Substitutions in a minibinder against a Cardiobacterium copper metallochaperone

Methionine is the most distinctive residue of this site, recurring across neighbouring strands and offering a pliable, nonpolar surface. The target was a copper metallochaperone from Cardiobacterium, a bacterial analog of Cox17, and the binder was a helical miniprotein of 63 residues. All structures and binding outcomes described here were computed, and none was measured.

Target sequence: MKKILILGALISSAAMAAGDVSVSNCLIQEVIPGKQMTGAFFDIENKGKEDVKLTGAAADKITSHVELHEMIHKDGKMEMSQIQEYNVPPGSVHHFKKGGYHVMLMDIEDKNFPKVGETYPLELKLSNGETLKCDAKTITVKEAIEHFKVEDGKAGGHDMKDGHDKKDEAKHEHKHG

Starting binder sequence: SEEEKEELIKEILQLFKVILKVQGNNDPEFIKEMAKKMEKKLKKLSIEELKQILFMFEAPLIF

The binder met the target through its first helix, third helix and terminal residue. Each mutant was made from the current lead, initially the starting design, and compared with it.

Changing Leu61 to Lys, in the binder's third helix, made predicted affinity fall sharply. The leucine had rested against target Ile32 while its backbone hydrogen-bonded to target Gln29 and Lys98. The mutant could not be placed reliably, probably because a charged side chain suited this nonpolar contact poorly.

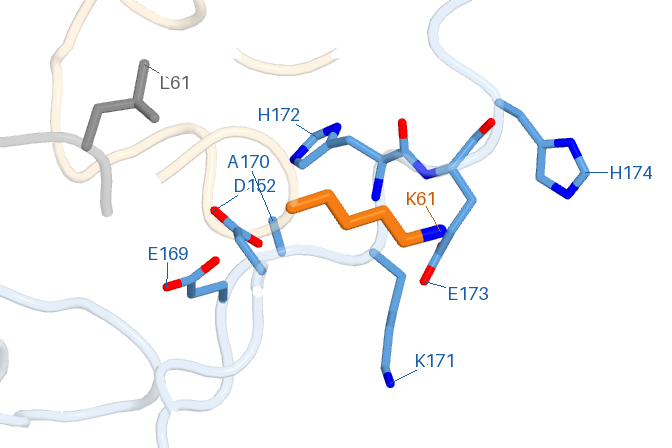
Leu61 to Lys is overlaid on the earlier pose near target Asp152 and Glu169 to His174, with the old side chain gray, the new one orange and target residues blue. These views use one predicted model apiece and draw its polar contacts as dashes; some don't hold up in repeat predictions, and the text doesn't count them.

With Val22 to Trp, in the first helix, computed binding went down. The valine had lain against target Lys142, and the mutant had no dependable pose. The indole may have been too bulky for that space.

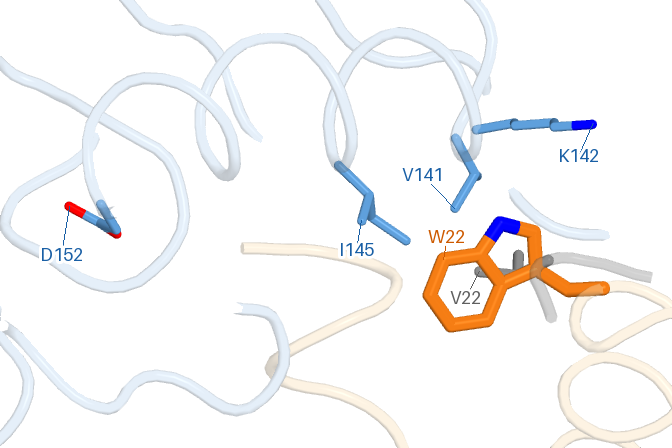
Val22 to Trp is shown with target Val141, Lys142, Ile145 and Asp152.

A mutant combining Met56 to Phe and Leu61 to Ile, both in the third helix, was expected to be a weaker binder. Met56 had made no lasting target contact, whereas Leu61 had touched target Ile32. The pose became uncertain, and this pair alone could not separate the two effects.

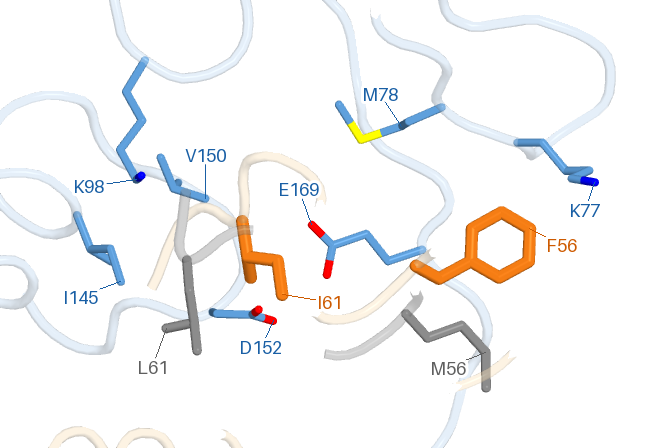
Met56 to Phe and Leu61 to Ile are overlaid on the earlier pose near target Met78, Lys98 and Ile145.

Met38 to Ile in the second helix, with Phe57 to Tyr in the third, reduced predicted binding. Neither original residue had engaged the target consistently and no reliable pose emerged, so the contacts left the decline unexplained.

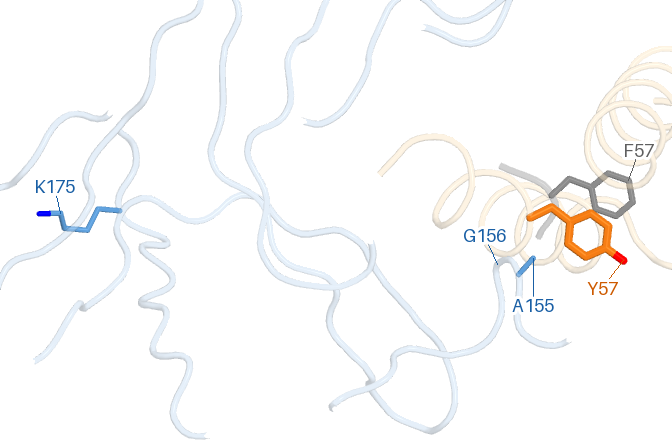
Phe57 to Tyr is shown with target Ala155, Gly156 and Lys175.

Lys21 to Ile in the first helix, with Phe63 to Pro at the terminus, lowered predicted affinity. Lys21 had no regular partner, but Phe63 had nestled among target Met37, Met71, Met80 and Met104 and shared a backbone hydrogen bond with target Gly99. Proline lacks both the aromatic ring and a backbone NH, making it the likelier, though unproven, cause of the unsettled pose.

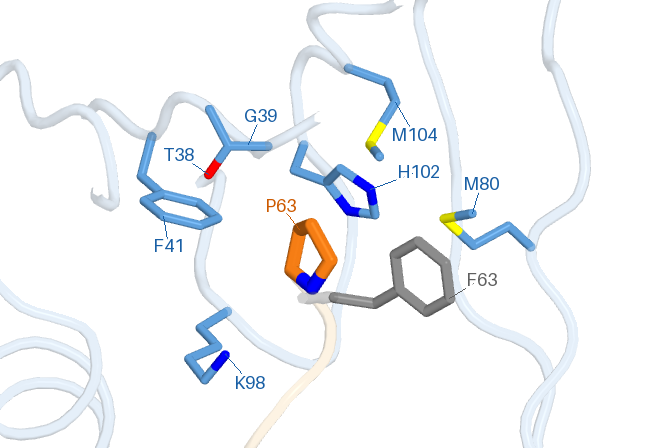
Phe63 to Pro is shown with target Gly39, Met80, His102 and Met104.

Leu61 to Ile on its own sent computed binding down. The mutant again lacked a trustworthy pose, so this substitution was enough to account for the earlier decline alongside Met56 to Phe. Isoleucine branches closer to the backbone, which may have disturbed the fit against target Ile32 or the adjacent hydrogen bonds.

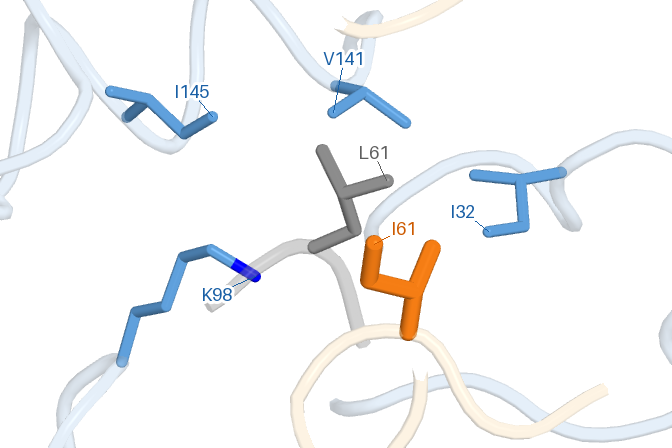
Leu61 to Ile is overlaid on the earlier pose near target Ile32, Lys98, Val141 and Ile145.

Met34 to Glu in the second helix, with Met56 to Gln, left predicted binding essentially unchanged. Neither position held a stable target contact before or after, consistent with their tolerance of polar side chains. The pair was not kept.

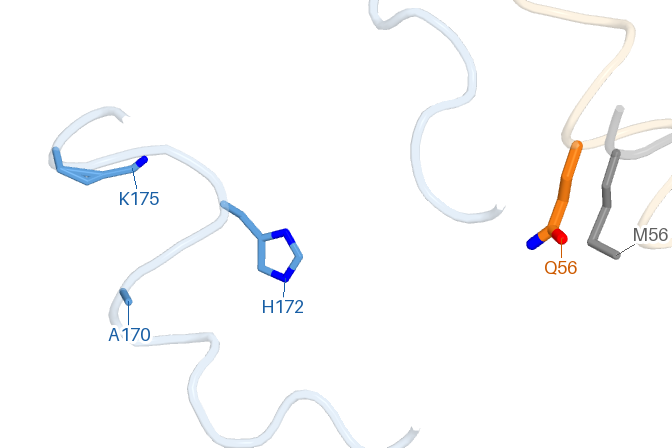
Met56 to Gln is shown with target Ala170, His172 and Lys175.

When Glu11 was changed to Arg in the first helix, predicted affinity fell. The glutamate had formed a salt bridge with target Lys35. Reversing the charge plausibly introduced repulsion, and the mutant's placement was uncertain.

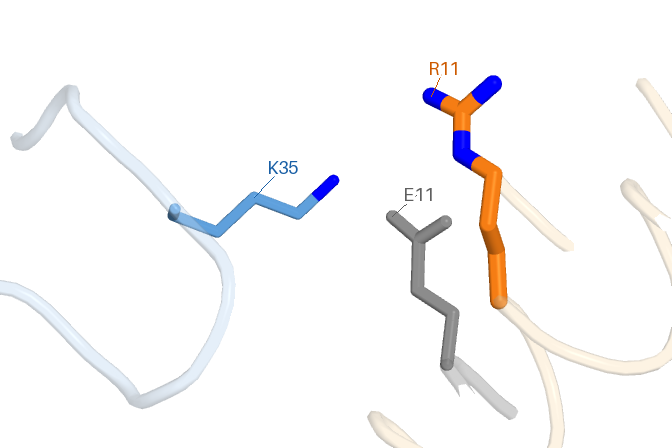
Glu11 to Arg is shown with target Lys35.

Val18 to Ile, also in the first helix, left computed binding about level. The valine had touched target Pro33, and the longer isoleucine reached target Ile32 as well, in a shifted pose. The extra contact brought no evident benefit, and valine was retained.

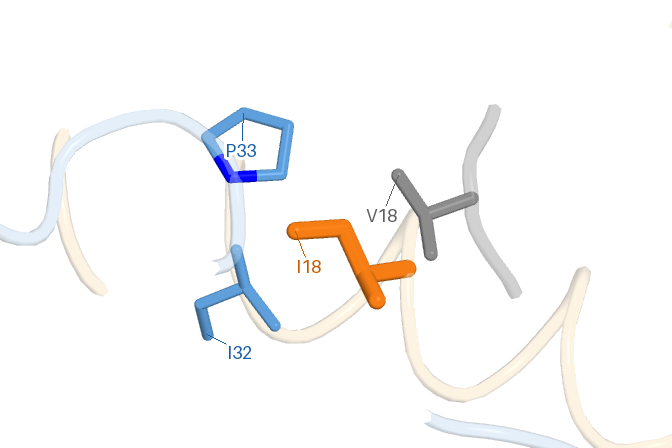
Val18 to Ile is shown with target Ile32 and Pro33.

Gln14 to Glu together with Leu15 to Phe greatly reduced predicted binding. In the first helix, Gln14 had only grazed target Pro33 and Gly34, and Leu15 had brushed target Ile32 and Lys35. No reliable pose remained. Either a new charge or a larger ring beside this loop could have been responsible.

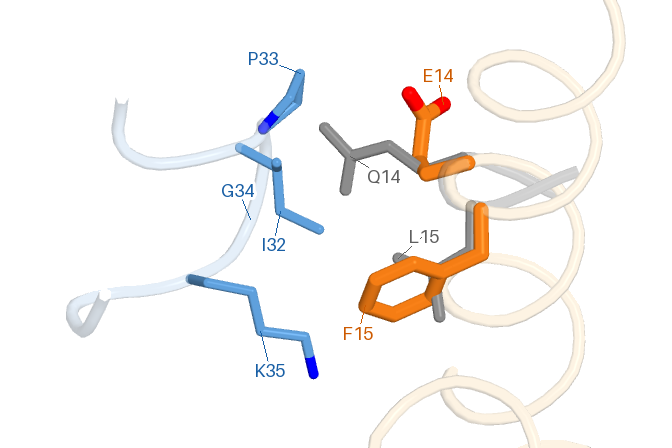
Gln14 to Glu and Leu15 to Phe are overlaid on the earlier pose beside target Ile32 to Lys35.

With Pro60 to Lys, in the third helix, predicted affinity rose, and the mutant became the current lead. The position kept its backbone hydrogen bond to target Lys98, and binder Val22 gained contact with target Val141. Binder Glu11 lost its salt bridge and Glu58 its packing with target Lys35, while binder Ile62 left target Ile32. These exchanges did not clearly explain the gain. Removing proline may have relaxed the helix end, and lysine may have suited the acidic target residues nearby.

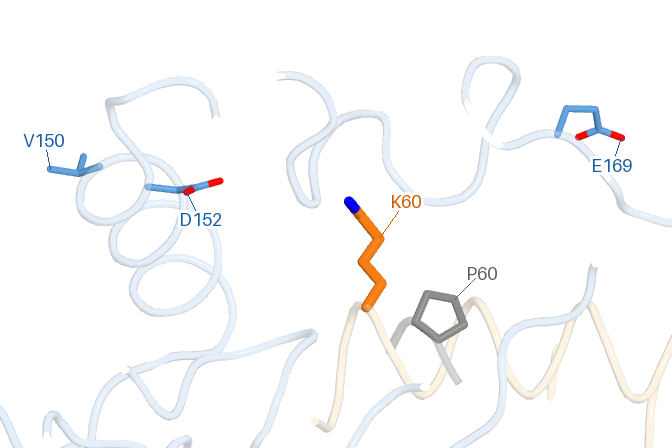
Pro60 to Lys is shown with target Val150, Asp152 and Glu169.

Phe55 to Trp with Met56 to Tyr, in the third helix, made little difference to computed binding. Phe55 had spanned target Met71, Met78, Glu79 and Met80. The tryptophan added a hydrogen bond to the Met78 backbone but gave up Met71 and Met80, while the tyrosine leaned on Met78. As the pose shifted, binder Glu11 and Glu58 regained their contacts with target Lys35, binder Val22 traded target Val141 for Ile145, and binder Leu61 left target Ile32. Gains and losses appeared to cancel, and the pair was set aside.

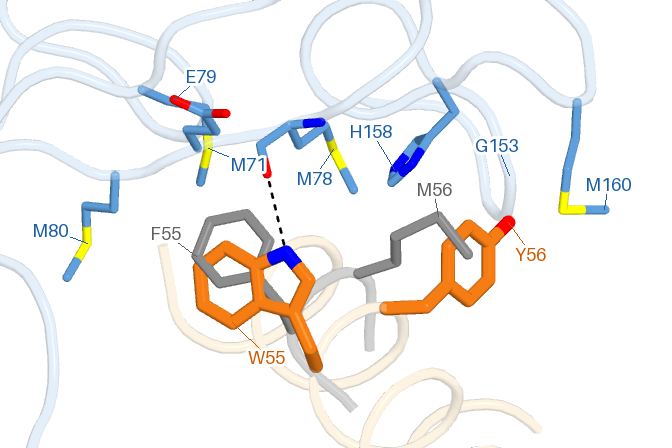
Phe55 to Trp and Met56 to Tyr are shown with target Met71, Met78, Glu79 and Met80.

Gln23 to Glu in the first helix, with Phe63 to His, improved predicted binding, and both were carried forward. Position 23 had no persistent target contact in either form. The histidine preserved the contacts with target Met80, Met104 and Gly99 but not His102. Binder Ile62 returned to target Ile32, while binder Val22 lost target Val141 and binder Leu61 lost its bond to target Lys98. A smaller ring may have fitted better, but neither substitution was tested alone.

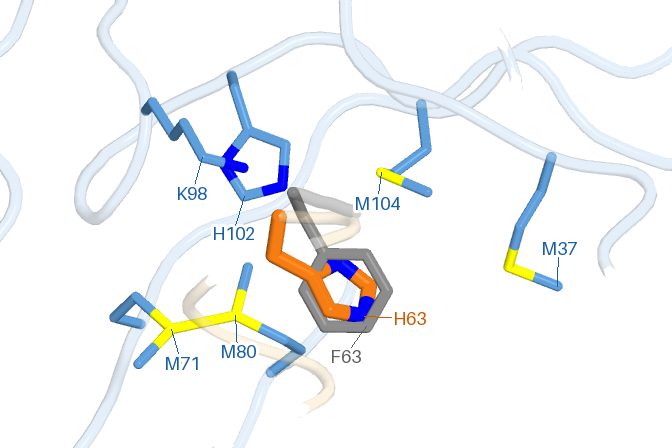
Phe63 to His is shown with target Met37, Met71, Met80, His102 and Met104.

The mutant with Phe57 to Trp and Leu61 to Asp was expected to be a much weaker binder. Phe57 had no steady partner, whereas Leu61 had touched target Ile32 and bonded to target Gln29. The pose became unreliable. A carboxylate at this nonpolar contact was the likelier cause, in keeping with the other replacements of Leu61, although the tryptophan could have contributed.

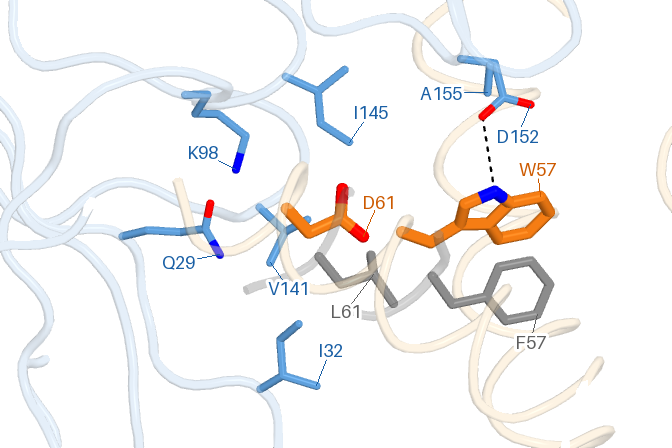
Phe57 to Trp and Leu61 to Asp are shown with target Gln29, Ile32, Lys98 and Ile145.

Gln14 to Ile with Phe55 to Trp raised computed binding, and this mutant became the current lead. The isoleucine settled against target Pro33, which the glutamine had not held. This time the tryptophan kept target Met71, Met78, Glu79 and Met80 while adding the bond to the Met78 backbone, presumably through its indole NH. Binder Glu58 regained packing on target Lys35 and binder Leu61 its bond to target Lys98, while binder Lys60 lost a salt bridge it had formed with target Asp152. Both substitutions added plausible interactions, so neither could take sole credit.

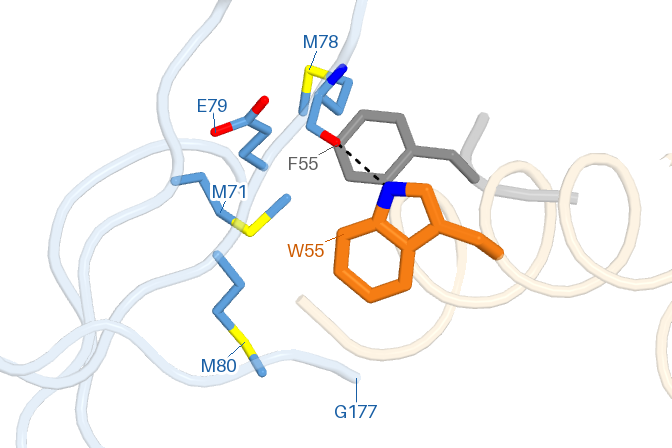
Phe55 to Trp is shown with target Met71, Met78, Glu79 and Met80.

His63 to Tyr reduced predicted affinity. Both rings touched target Met71, Met80 and Met104, and the backbone bond to target Gly99 persisted, so the contacts did not explain the loss. The longer, hydroxyl-bearing ring may have fitted less comfortably.

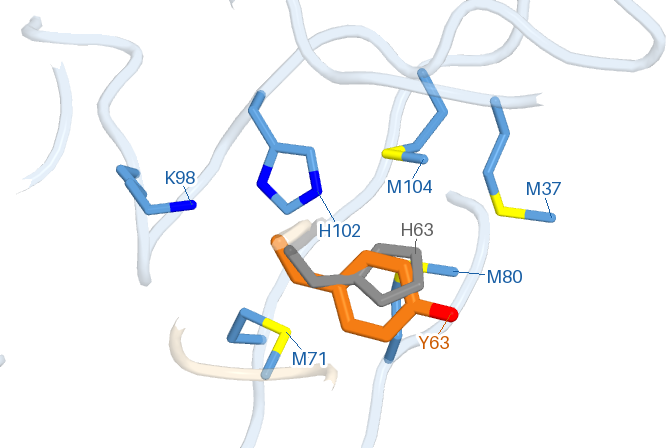
His63 to Tyr is shown with target Met37, Met71, Met80 and Met104.

When Lys41 to Ile, in the second helix, accompanied His63 to Tyr, computed binding dropped steeply. Position 41 had no consistent target contact before or after. The tyrosine kept target Met71, Met80 and Gly99 but lost Met104, and binder Ile62 lost target Met37. The deeper fall than with tyrosine alone suggested an indirect cost from Lys41 to Ile.

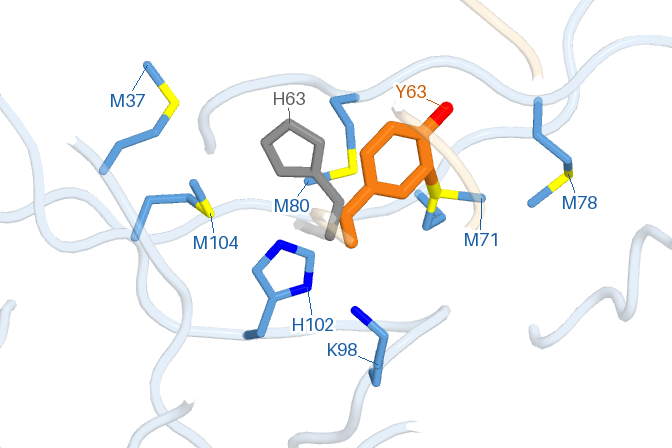
His63 to Tyr is shown in the double mutant with target Met37, Met71, Met78, Met80 and Met104.

The best design overall carried Gln14 to Ile, Gln23 to Glu, Phe55 to Trp, Pro60 to Lys and Phe63 to His. It was expected to be a far stronger binder than the starting design, and its interface was modelled with confidence.

Final binder sequence: SEEEKEELIKEILILFKVILKVEGNNDPEFIKEMAKKMEKKLKKLSIEELKQILWMFEAKLIH

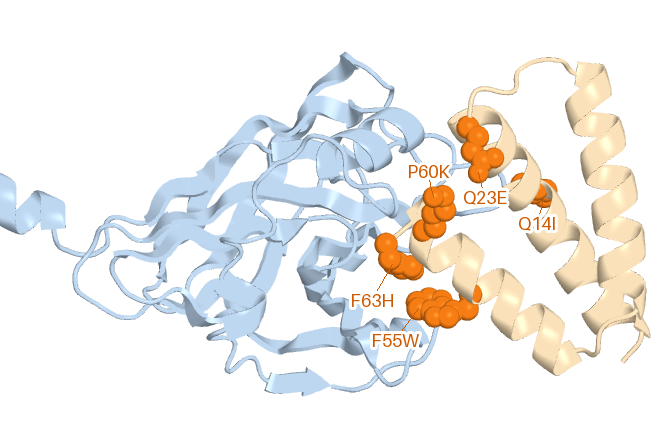
The final complex is shown with the target pale blue, the binder pale orange and side chains that differ from the start as orange spheres.

For this target, the predictions favored an interface carried by the end of the binder's third helix and its terminus. Trp55 and His63 set aromatic rings against the target's methionines, with hydrogen bonds to the backbones of target Met78 and Gly99. Leu61, which tolerated none of the replacements tried, packed against target Ile32 and bonded through its backbone to target Gln29 and Lys98, while Ile62 covered target Ile32, Lys35 and Met37. Charged binder residues complemented these, with Glu58 pairing with target Lys35, and Lys60 pairing with target Glu151 and resting on Ile145. Along the first helix, the predictions favored aliphatic side chains: Ile14, Leu15 and Val18 against the target loop from Ile32 to Lys35, and a compact Val22 against target Lys142 and Ile145. They disfavored arginine at binder position 11, tryptophan at 22, charge or branching near the backbone at 61, and tyrosine, and probably proline, at 63.